# Designing a minibinder for a Bacillus phage head-tail adapter protein

The target is a phage head-tail adapter protein from Bacillus, or possibly one domain of it.

Target sequence: MNFKKIFYKIDIETVPSGKINEITGKPIMEKVEKYTPYKCEFQPLDEKMYQSALGRFPDVTDLLICRPLKFLQTGAEIVYKDIKYEVLYRPRDWGKHIEVFVKPKK

Starting binder: DDEELARRAKTVHRFEDEDRGERITIERRGDAVRLRVEADGETRNYVVRARGAKLDRAERRARGAASASDLFRRFGISREQRASRDEVEIEFQ

Predicted starting complex, target first:
Amino acid sequence: MNFKKIFYKIDIETVPSGKINEITGKPIMEKVEKYTPYKCEFQPLDEKMYQSALGRFPDVTDLLICRPLKFLQTGAEIVYKDIKYEVLYRPRDWGKHIEVFVKPKK
Amino acid sequence: DDEELARRAKTVHRFEDEDRGERITIERRGDAVRLRVEADGETRNYVVRARGAKLDRAERRARGAASASDLFRRFGISREQRASRDEVEIEFQ
């Protein structure tokens, strides 16, 4: 598979920054987000696939296609073109690649 | 090709100060550090382009800031630059 698009996995931690708000005396908290890129295809569900999925896979807007990646489970968050998406259902596994149903996350 | 993918990796540091109502976001990717400052009901965006040790210093300086006003001081961000609605490239020594 020769994937030409890129999505990101986000890993997030909230940690003390080591700094104190000098007005309140409270620690200033820091979030560290690491964006790891992965190659993919990313496309809207076509009309036929959308209609066949409508009653079984509600809310899905797009199909993410990539190599098997274990973190892509229901509820996982990814970023494509600066938009956050949520993985809605169990990925379909074809061996050398997987197909992942996603929707924008508000 | 692996090098191009690696250049797309990024790290984002976010600082929130609820008492001041301030949020500072520092994104490092490739040869740039981007600063997003949310303060006083406004959002301001700045970019420092540098390489190697200079870029490392820019990131450390941004992370060291305790407030929006401290960040503006640390990077010498002028009143005119703070007025811009567009991303402003700033000089870093």

All structures here are computed, and so is every judgment that a swap strengthens, weakens or maintains binding; none is measured.

## Candidate 1: D17→W and R63→K

In the binder's first strand, D17 hydrogen-bonds to target N21. R63, in its second helix, forms a salt bridge with target E30 and a backbone hydrogen bond to target K19.

Swapping both is predicted to diminish binding greatly, and the starting design remains the baseline. The model cannot place this candidate reliably on the target. Tryptophan may be too bulky for the aspartate's spot, but the two swaps cannot be judged separately.

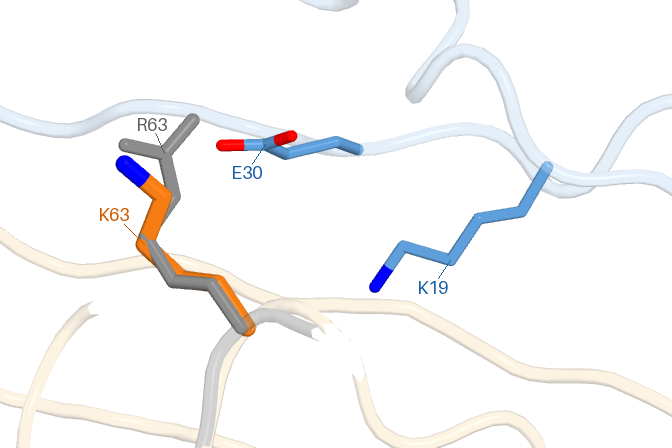
Binder R63→K, laid onto the baseline's pose near target K19 and E30, with the old side chain gray, the new one orange and target residues blue. Throughout, dashed lines are the polar contacts of just the one model drawn; a bond that most other predictions lack is treated as absent in the text.

## Candidate 2: T11→N and R63→Q

Binder T11, in the first strand, only grazes target V32, E33 and K34. R63, the partner of target E30 and K19, this time becomes neutral glutamine.

The result is a large predicted loss, and neither swap is kept. With no trustworthy bound arrangement to inspect, the cause is unclear and could lie at either position.

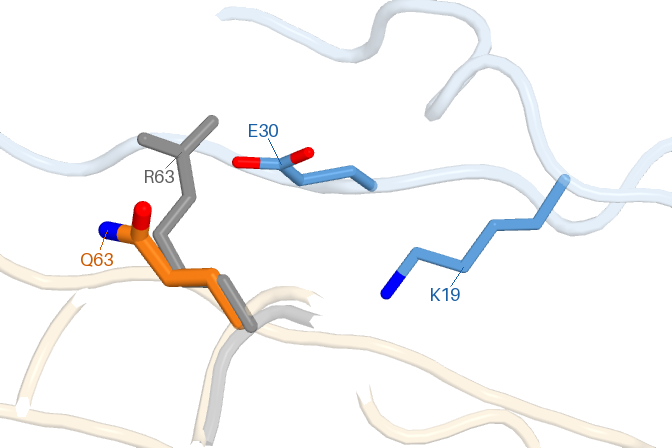
Binder R63→Q, overlaid on the baseline's pose beside target K19 and E30.

## Candidate 3: D17→F

Binder D17, which hydrogen-bonds to target N21, is now swapped alone.

Phenylalanine is computed to be strongly unfavorable and is dropped. Again no convincing complex emerges. Both aromatic residues tried here accompany a large predicted loss, suggesting that a big ring fits poorly beside this target loop.

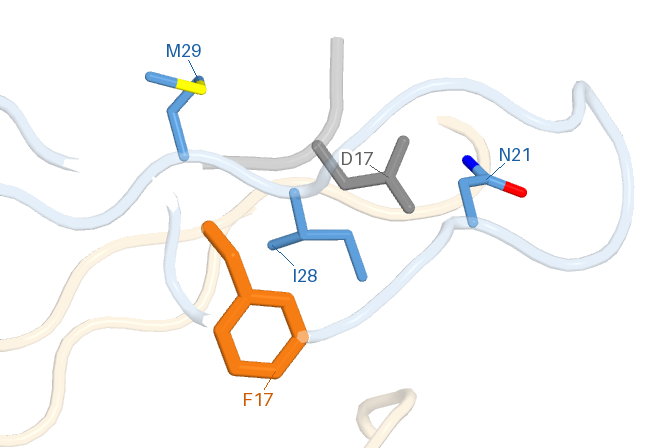
Binder D17→F, overlaid on the baseline's pose near target N21, I28 and M29.

## Candidate 4: K10→P

Binder K10, early in the first strand, rests against target Y35 and pairs with it backbone to backbone.

The modelled interaction gets weaker, so lysine stays. Proline touches target Y8 and Y35, but the backbone hydrogen bond disappears, and binder R8 loses its hold on target I6, Y8 and P37. Proline has no backbone NH to donate, so it probably disrupts the strand pairing, a cost that new packing by binder A9 and V12 does not offset.

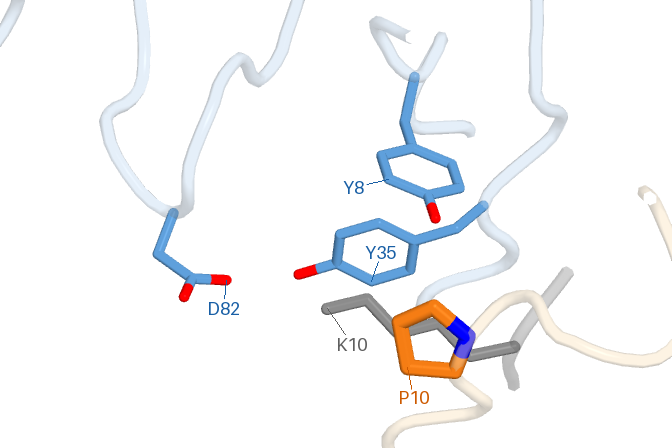
Binder K10→P with target Y8, Y35 and D82.

## Candidate 5: R8→L

Binder R8, in the first helix, lies against target I6 and P37 and makes a backbone hydrogen bond to target Y8.

Leucine is predicted to boost binding, and this candidate becomes the baseline. L8 keeps the same contacts. Farther away, binder F15 gains packing against target K19 and I28, and binder D19 gains a hydrogen bond to target N21. Leucine is a reasonable match for nonpolar neighbors, but the local contacts do not explain the gain, which may reflect a subtle shift in how the binder sits.

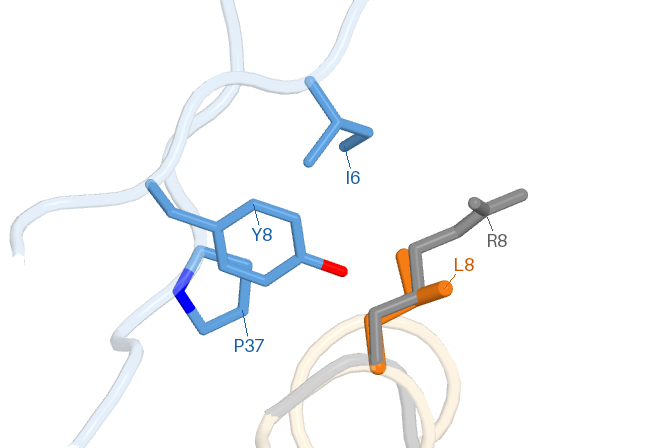
Binder R8→L with target I6, Y8 and P37.

## Candidate 6: R29→A

Binder R29 sits in the second strand and just brushes target Y8.

Predicted binding is essentially unchanged, so the baseline stands. Alanine makes no lasting contact with the target, and binder F15 slips off target I28. Neither of the lost contacts seems to contribute much.

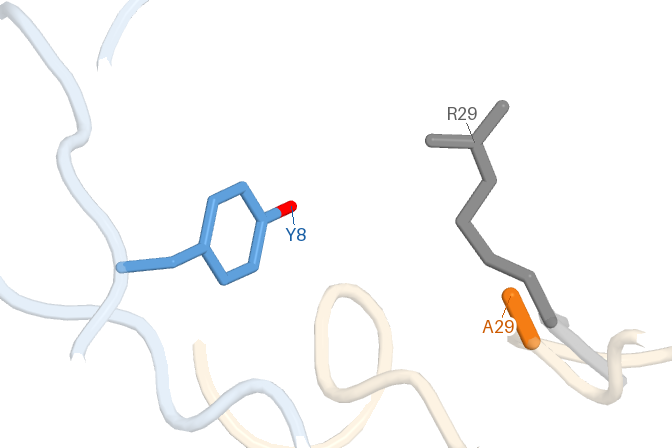
Binder R29→A beside target Y8.

## Candidate 7: L8→K and F15→Y

Binder L8 contacts target I6, Y8 and P37. F15, in the binder's first strand, nestles against target S17, K19, I28 and E30.

Together the swaps are computed to be neutral, and they are not adopted. K8 reproduces leucine's contacts, probably through the hydrocarbon stem of its side chain, so position 8 need not be strictly nonpolar. Y15 leaves target I28 but adds a hydrogen bond to target E30.

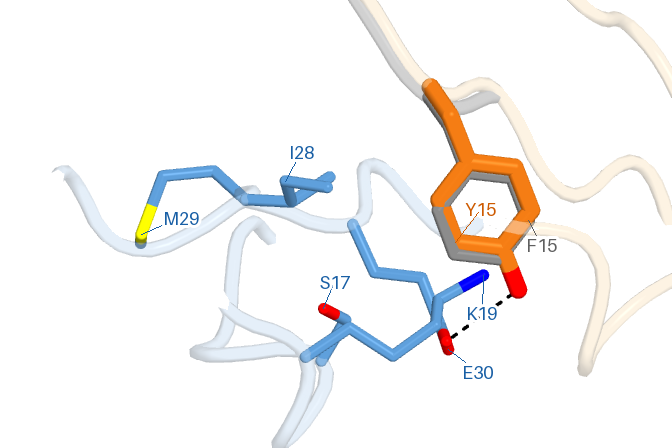
Binder F15→Y with target S17, K19, I28, M29 and E30.

## Candidate 8: D17→S

Binder D17, the hydrogen-bond partner of target N21, is replaced by small, polar serine.

The modelled interaction holds steady, and the baseline keeps aspartate. S17 has no persistent target contact, so the hydrogen bond appears dispensable. This sharpens the reading of candidate 3: the trouble with phenylalanine is more likely its bulk or hydrophobicity than the loss of that bond.

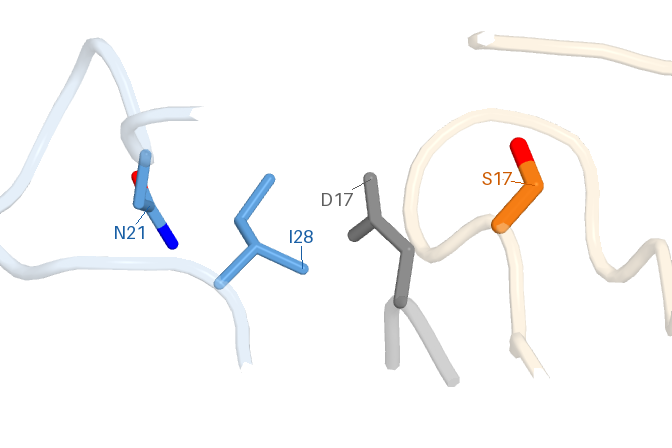
Binder D17→S near target N21 and I28.

## Candidate 9: R63→E and G64→E

Binder R63 bridges to target E30 and makes its backbone hydrogen bond to target K19. Next to it in the second helix, G64 lightly touches K19.

There is no clear predicted gain or loss, and the baseline is retained. E63 keeps the backbone bond but loses the salt bridge, while E64 still only skims K19. Binder R14 also stops packing against target E33, and binder D19 releases target N21.

Since even a charge reversal is tolerated here, a missing salt bridge is an unconvincing explanation for candidates 1 and 2. Their other swaps may be responsible, although E64 could be compensating in this one.

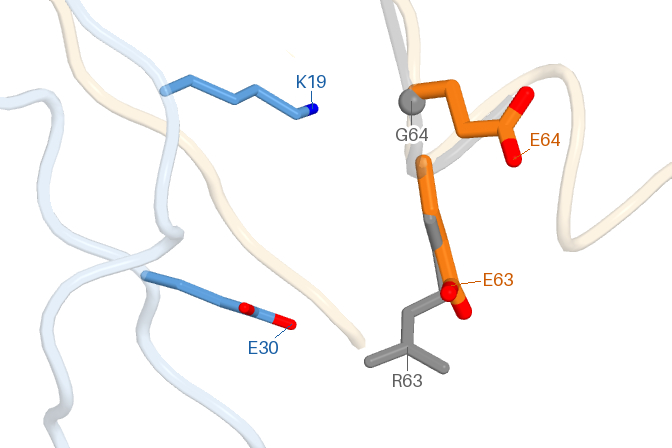
Binder R63→E and G64→E with target K19 and E30.

## Candidate 10: F15→L

The ring of binder F15 lies against target S17, K19, I28 and E30.

Leucine is predicted to preserve binding at about the same level and is not carried forward. L15 reaches only E30, and binder R14 loses its packing against target E33. The ring's broader footprint apparently adds little.

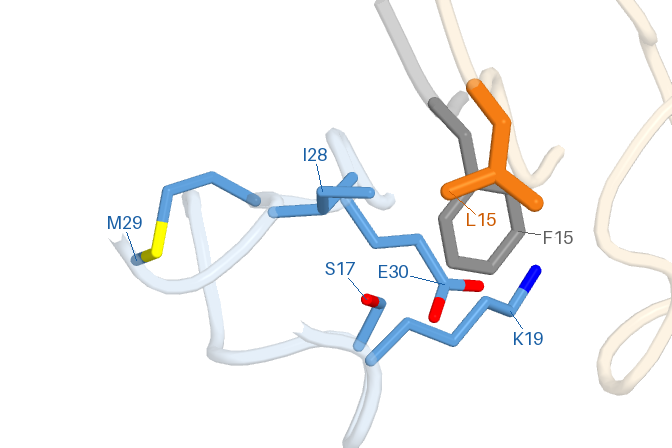
Binder F15→L with target S17, K19, I28, M29 and E30.

## Candidate 11: K10→F and G64→A

Binder K10 contacts target Y35 through both packing and backbone pairing, while binder G64 sits at the fringe of target K19.

This pair is computed to be favorable, and both swaps join L8 in the new baseline. F10 packs against target Y8 as well as Y35 and, unlike proline, preserves the backbone hydrogen bond. A64 remains marginal to K19. Binder H13 gains packing on target E30, while binder A9 and F15 lose touch with target P37 and I28, respectively.

An aromatic ring meeting two tyrosines is a plausible source of the gain. Alanine also favors helices more than glycine does, however, and neither swap is tested alone.

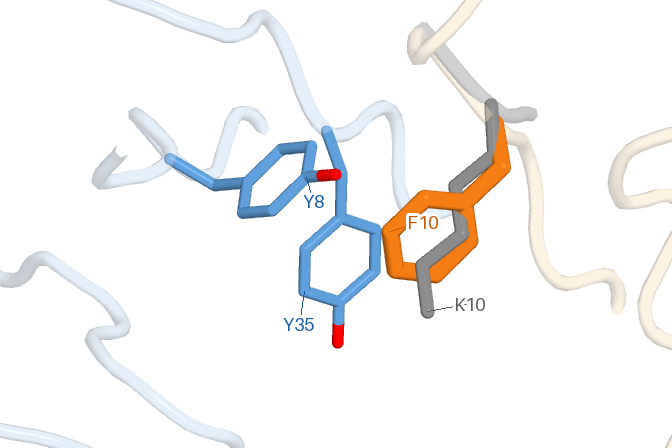
Binder K10→F with target Y8 and Y35.

## Candidate 12: R14→N

Binder R14, in the first strand, pairs with the backbone of target K31. Its side chain lies along target E33 and forms a salt bridge with it.

Asparagine makes little difference to predicted binding and is not kept. N14 gives up E33 but retains the strand pairing, packs against K31 and adds a hydrogen bond to that residue's backbone. These contacts, with small shifts elsewhere, may replace the salt bridge, or the bridge may be worth little.

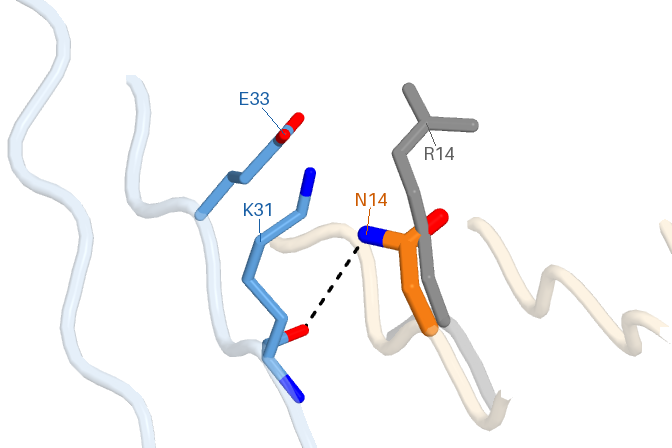
Binder R14→N with target K31 and E33.

## Candidate 13: R14→Q and D19→S

Binder R14, which contacts target K31 and E33, is swapped along with D19, a binder loop residue hydrogen-bonded to target N21.

The modelled interaction is about as strong as before, leaving the baseline in place. Q14 keeps the backbone pairing and leans on K31 instead of E33. S19 still bonds to N21, so a neutral hydroxyl seems able to do the aspartate's job.

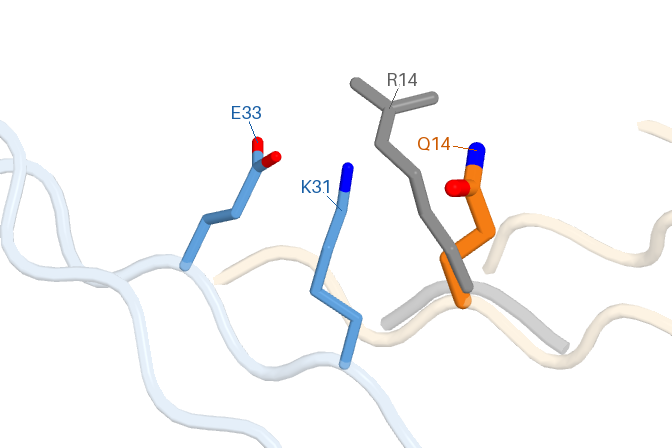
Binder R14→Q with target K31 and E33.

## Candidate 14: R14→H

Histidine now replaces binder R14, the backbone partner of target K31 and salt-bridge partner of target E33.

This swap is computed to be neutral, and arginine stays. H14 packs against both residues and hydrogen-bonds to E33. Every residue tried here preserves the backbone pairing with K31, which probably matters more than side-chain charge. Exposed salt bridges often yield little because water already solvates both charges well.

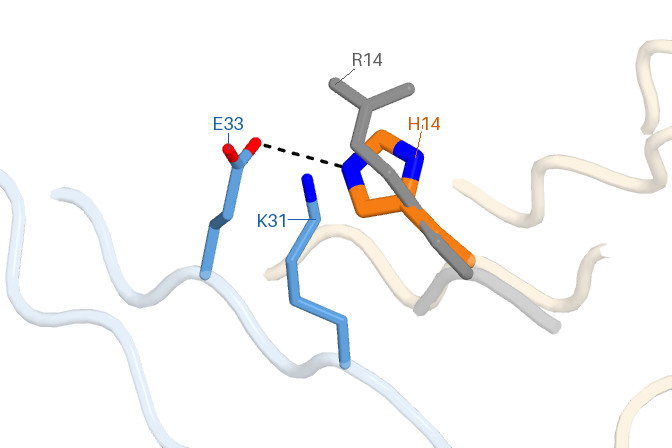
Binder R14→H with target K31 and E33.

## Candidate 15: F10→L and T11→R

Binder F10 packs against target Y8 and Y35 and pairs with the backbone of Y35. Binder T11 makes only glancing contact with target V32, E33 and K34.

The combination is predicted to diminish binding and is set aside. L10 holds on to Y35 but no longer reaches Y8. R11 gains a salt bridge to target E13 and packing against V32. Losing Y8 may be the cost, though replacing threonine, which suits strands well, could also contribute.

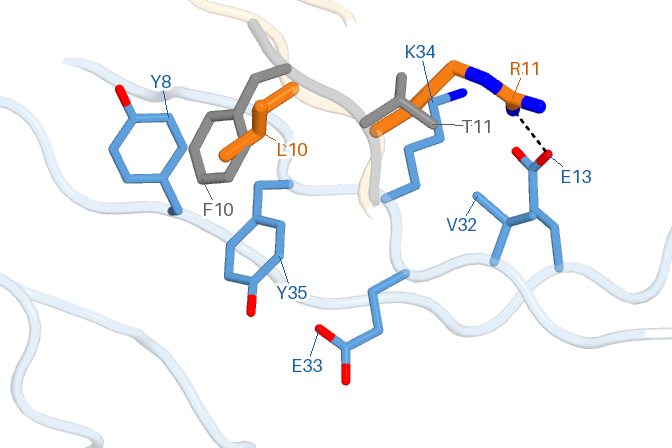
Binder F10→L and T11→R with target Y8, E13, V32, E33, K34 and Y35.

## Candidate 16: L5→A

Binder L5, in the first helix, rests on target I6, P37 and K39.

With alanine, predicted binding stays level, and the baseline is unchanged. A5 loses I6 but still touches P37 and K39. Binder E4 forms a salt bridge with target K39 and binder A9 settles against P37, perhaps making up for the smaller side chain.

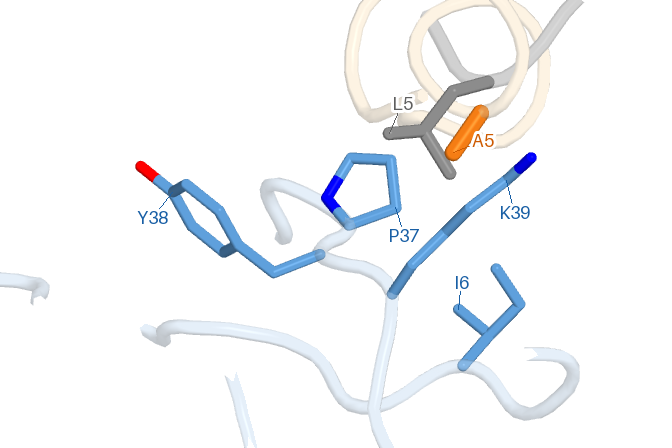
Binder L5→A with target I6, P37, Y38 and K39.

## Candidate 17: F15→Y

In the current baseline, binder F15 touches target S17, K19 and E30. Tyrosine is now tried on its own.

The swap is computed to be neither favorable nor unfavorable, so phenylalanine remains. Y15 trades S17 for target I28 and hydrogen-bonds to E30, while binder H13 loses its own bond to E30. One hydrogen bond seems simply to replace another.

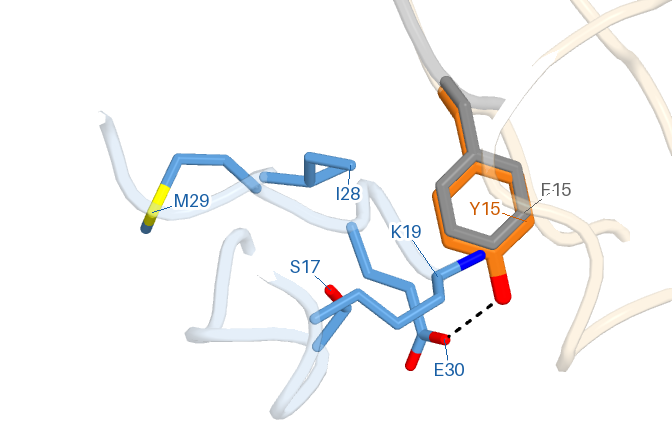
Binder F15→Y, as a single swap, with target S17, K19, I28, M29 and E30.

## Candidate 18: F10→V and H13→K

Binder F10 contacts target Y8 and Y35. Farther along the strand, binder H13 packs against target E30 and V32 and hydrogen-bonds to E30.

The modelled interaction gets much weaker, and both swaps are discarded. V10 keeps its backbone pairing and packing with Y35 but misses Y8. K13 touches only V32, forming no salt bridge with E30 despite its charge, and binder R14 loses packing against target E33. Thinner packing at both positions may explain the loss, but their shares cannot be separated.

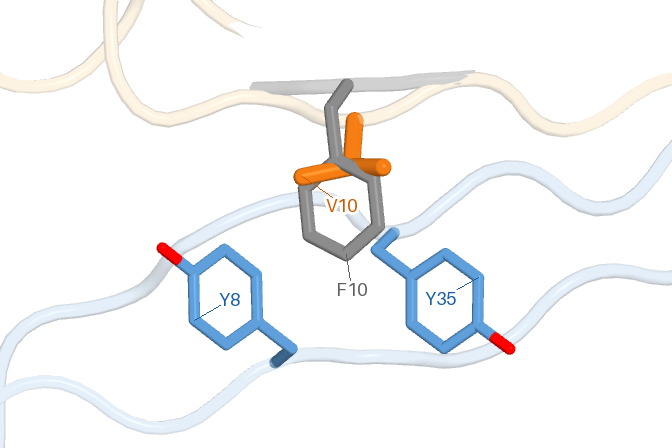
Binder F10→V with target Y8 and Y35.

## The final design

The best design overall is candidate 11, which carries R8→L, K10→F and G64→A. It is predicted to bind far better than the starting design, and its interface is modelled with confidence.

Final binder: DDEELARLAFTVHRFEDEDRGERITIERRGDAVRLRVEADGETRNYVVRARGAKLDRAERRARAAASASDLFRRFGISREQRASRDEVEIEFQ

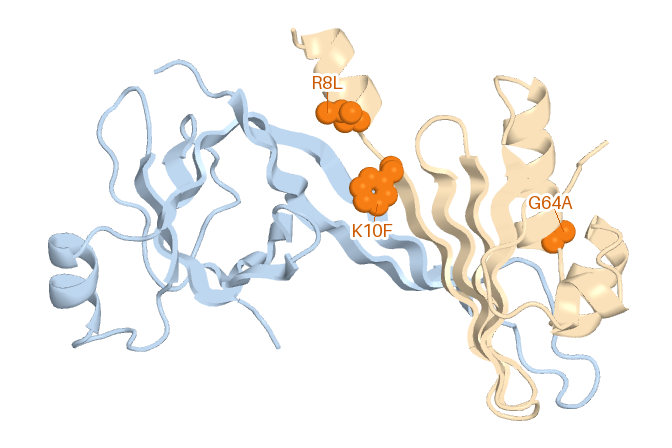
The final complex, with the target pale blue, the binder pale orange and side chains that differ from the start as orange spheres.

## What this target wants from a binder

The predictions favor a binder strand that pairs with the target's own, joining binder positions 10, 12 and 14 to the backbones of target Y35, E33 and K31. Along it, they favor phenylalanine at 10, reaching target Y8 and Y35, and retaining histidine at 13, against target E30 and V32. Both preferences are inferred from paired swaps. Binder V12 also packs against Y35 but is never varied.

In the binder's first helix, leucine at 8 is favored over arginine for the patch at target I6 and P37, though lysine appears acceptable. At the other end of the interface, binder 63 and 65 make backbone hydrogen bonds to target K19, and a small polar residue at binder 19 reaches target N21.

Several binder positions look permissive: 5 accepts alanine, 14 takes various polar residues, and 15 takes phenylalanine, tyrosine or leucine. The salt bridges from binder 14 and 63 appear optional. The predictions argue against proline at binder 10 and large aromatics at 17, and suggest caution in replacing binder T11, since both candidates that do so show a predicted loss.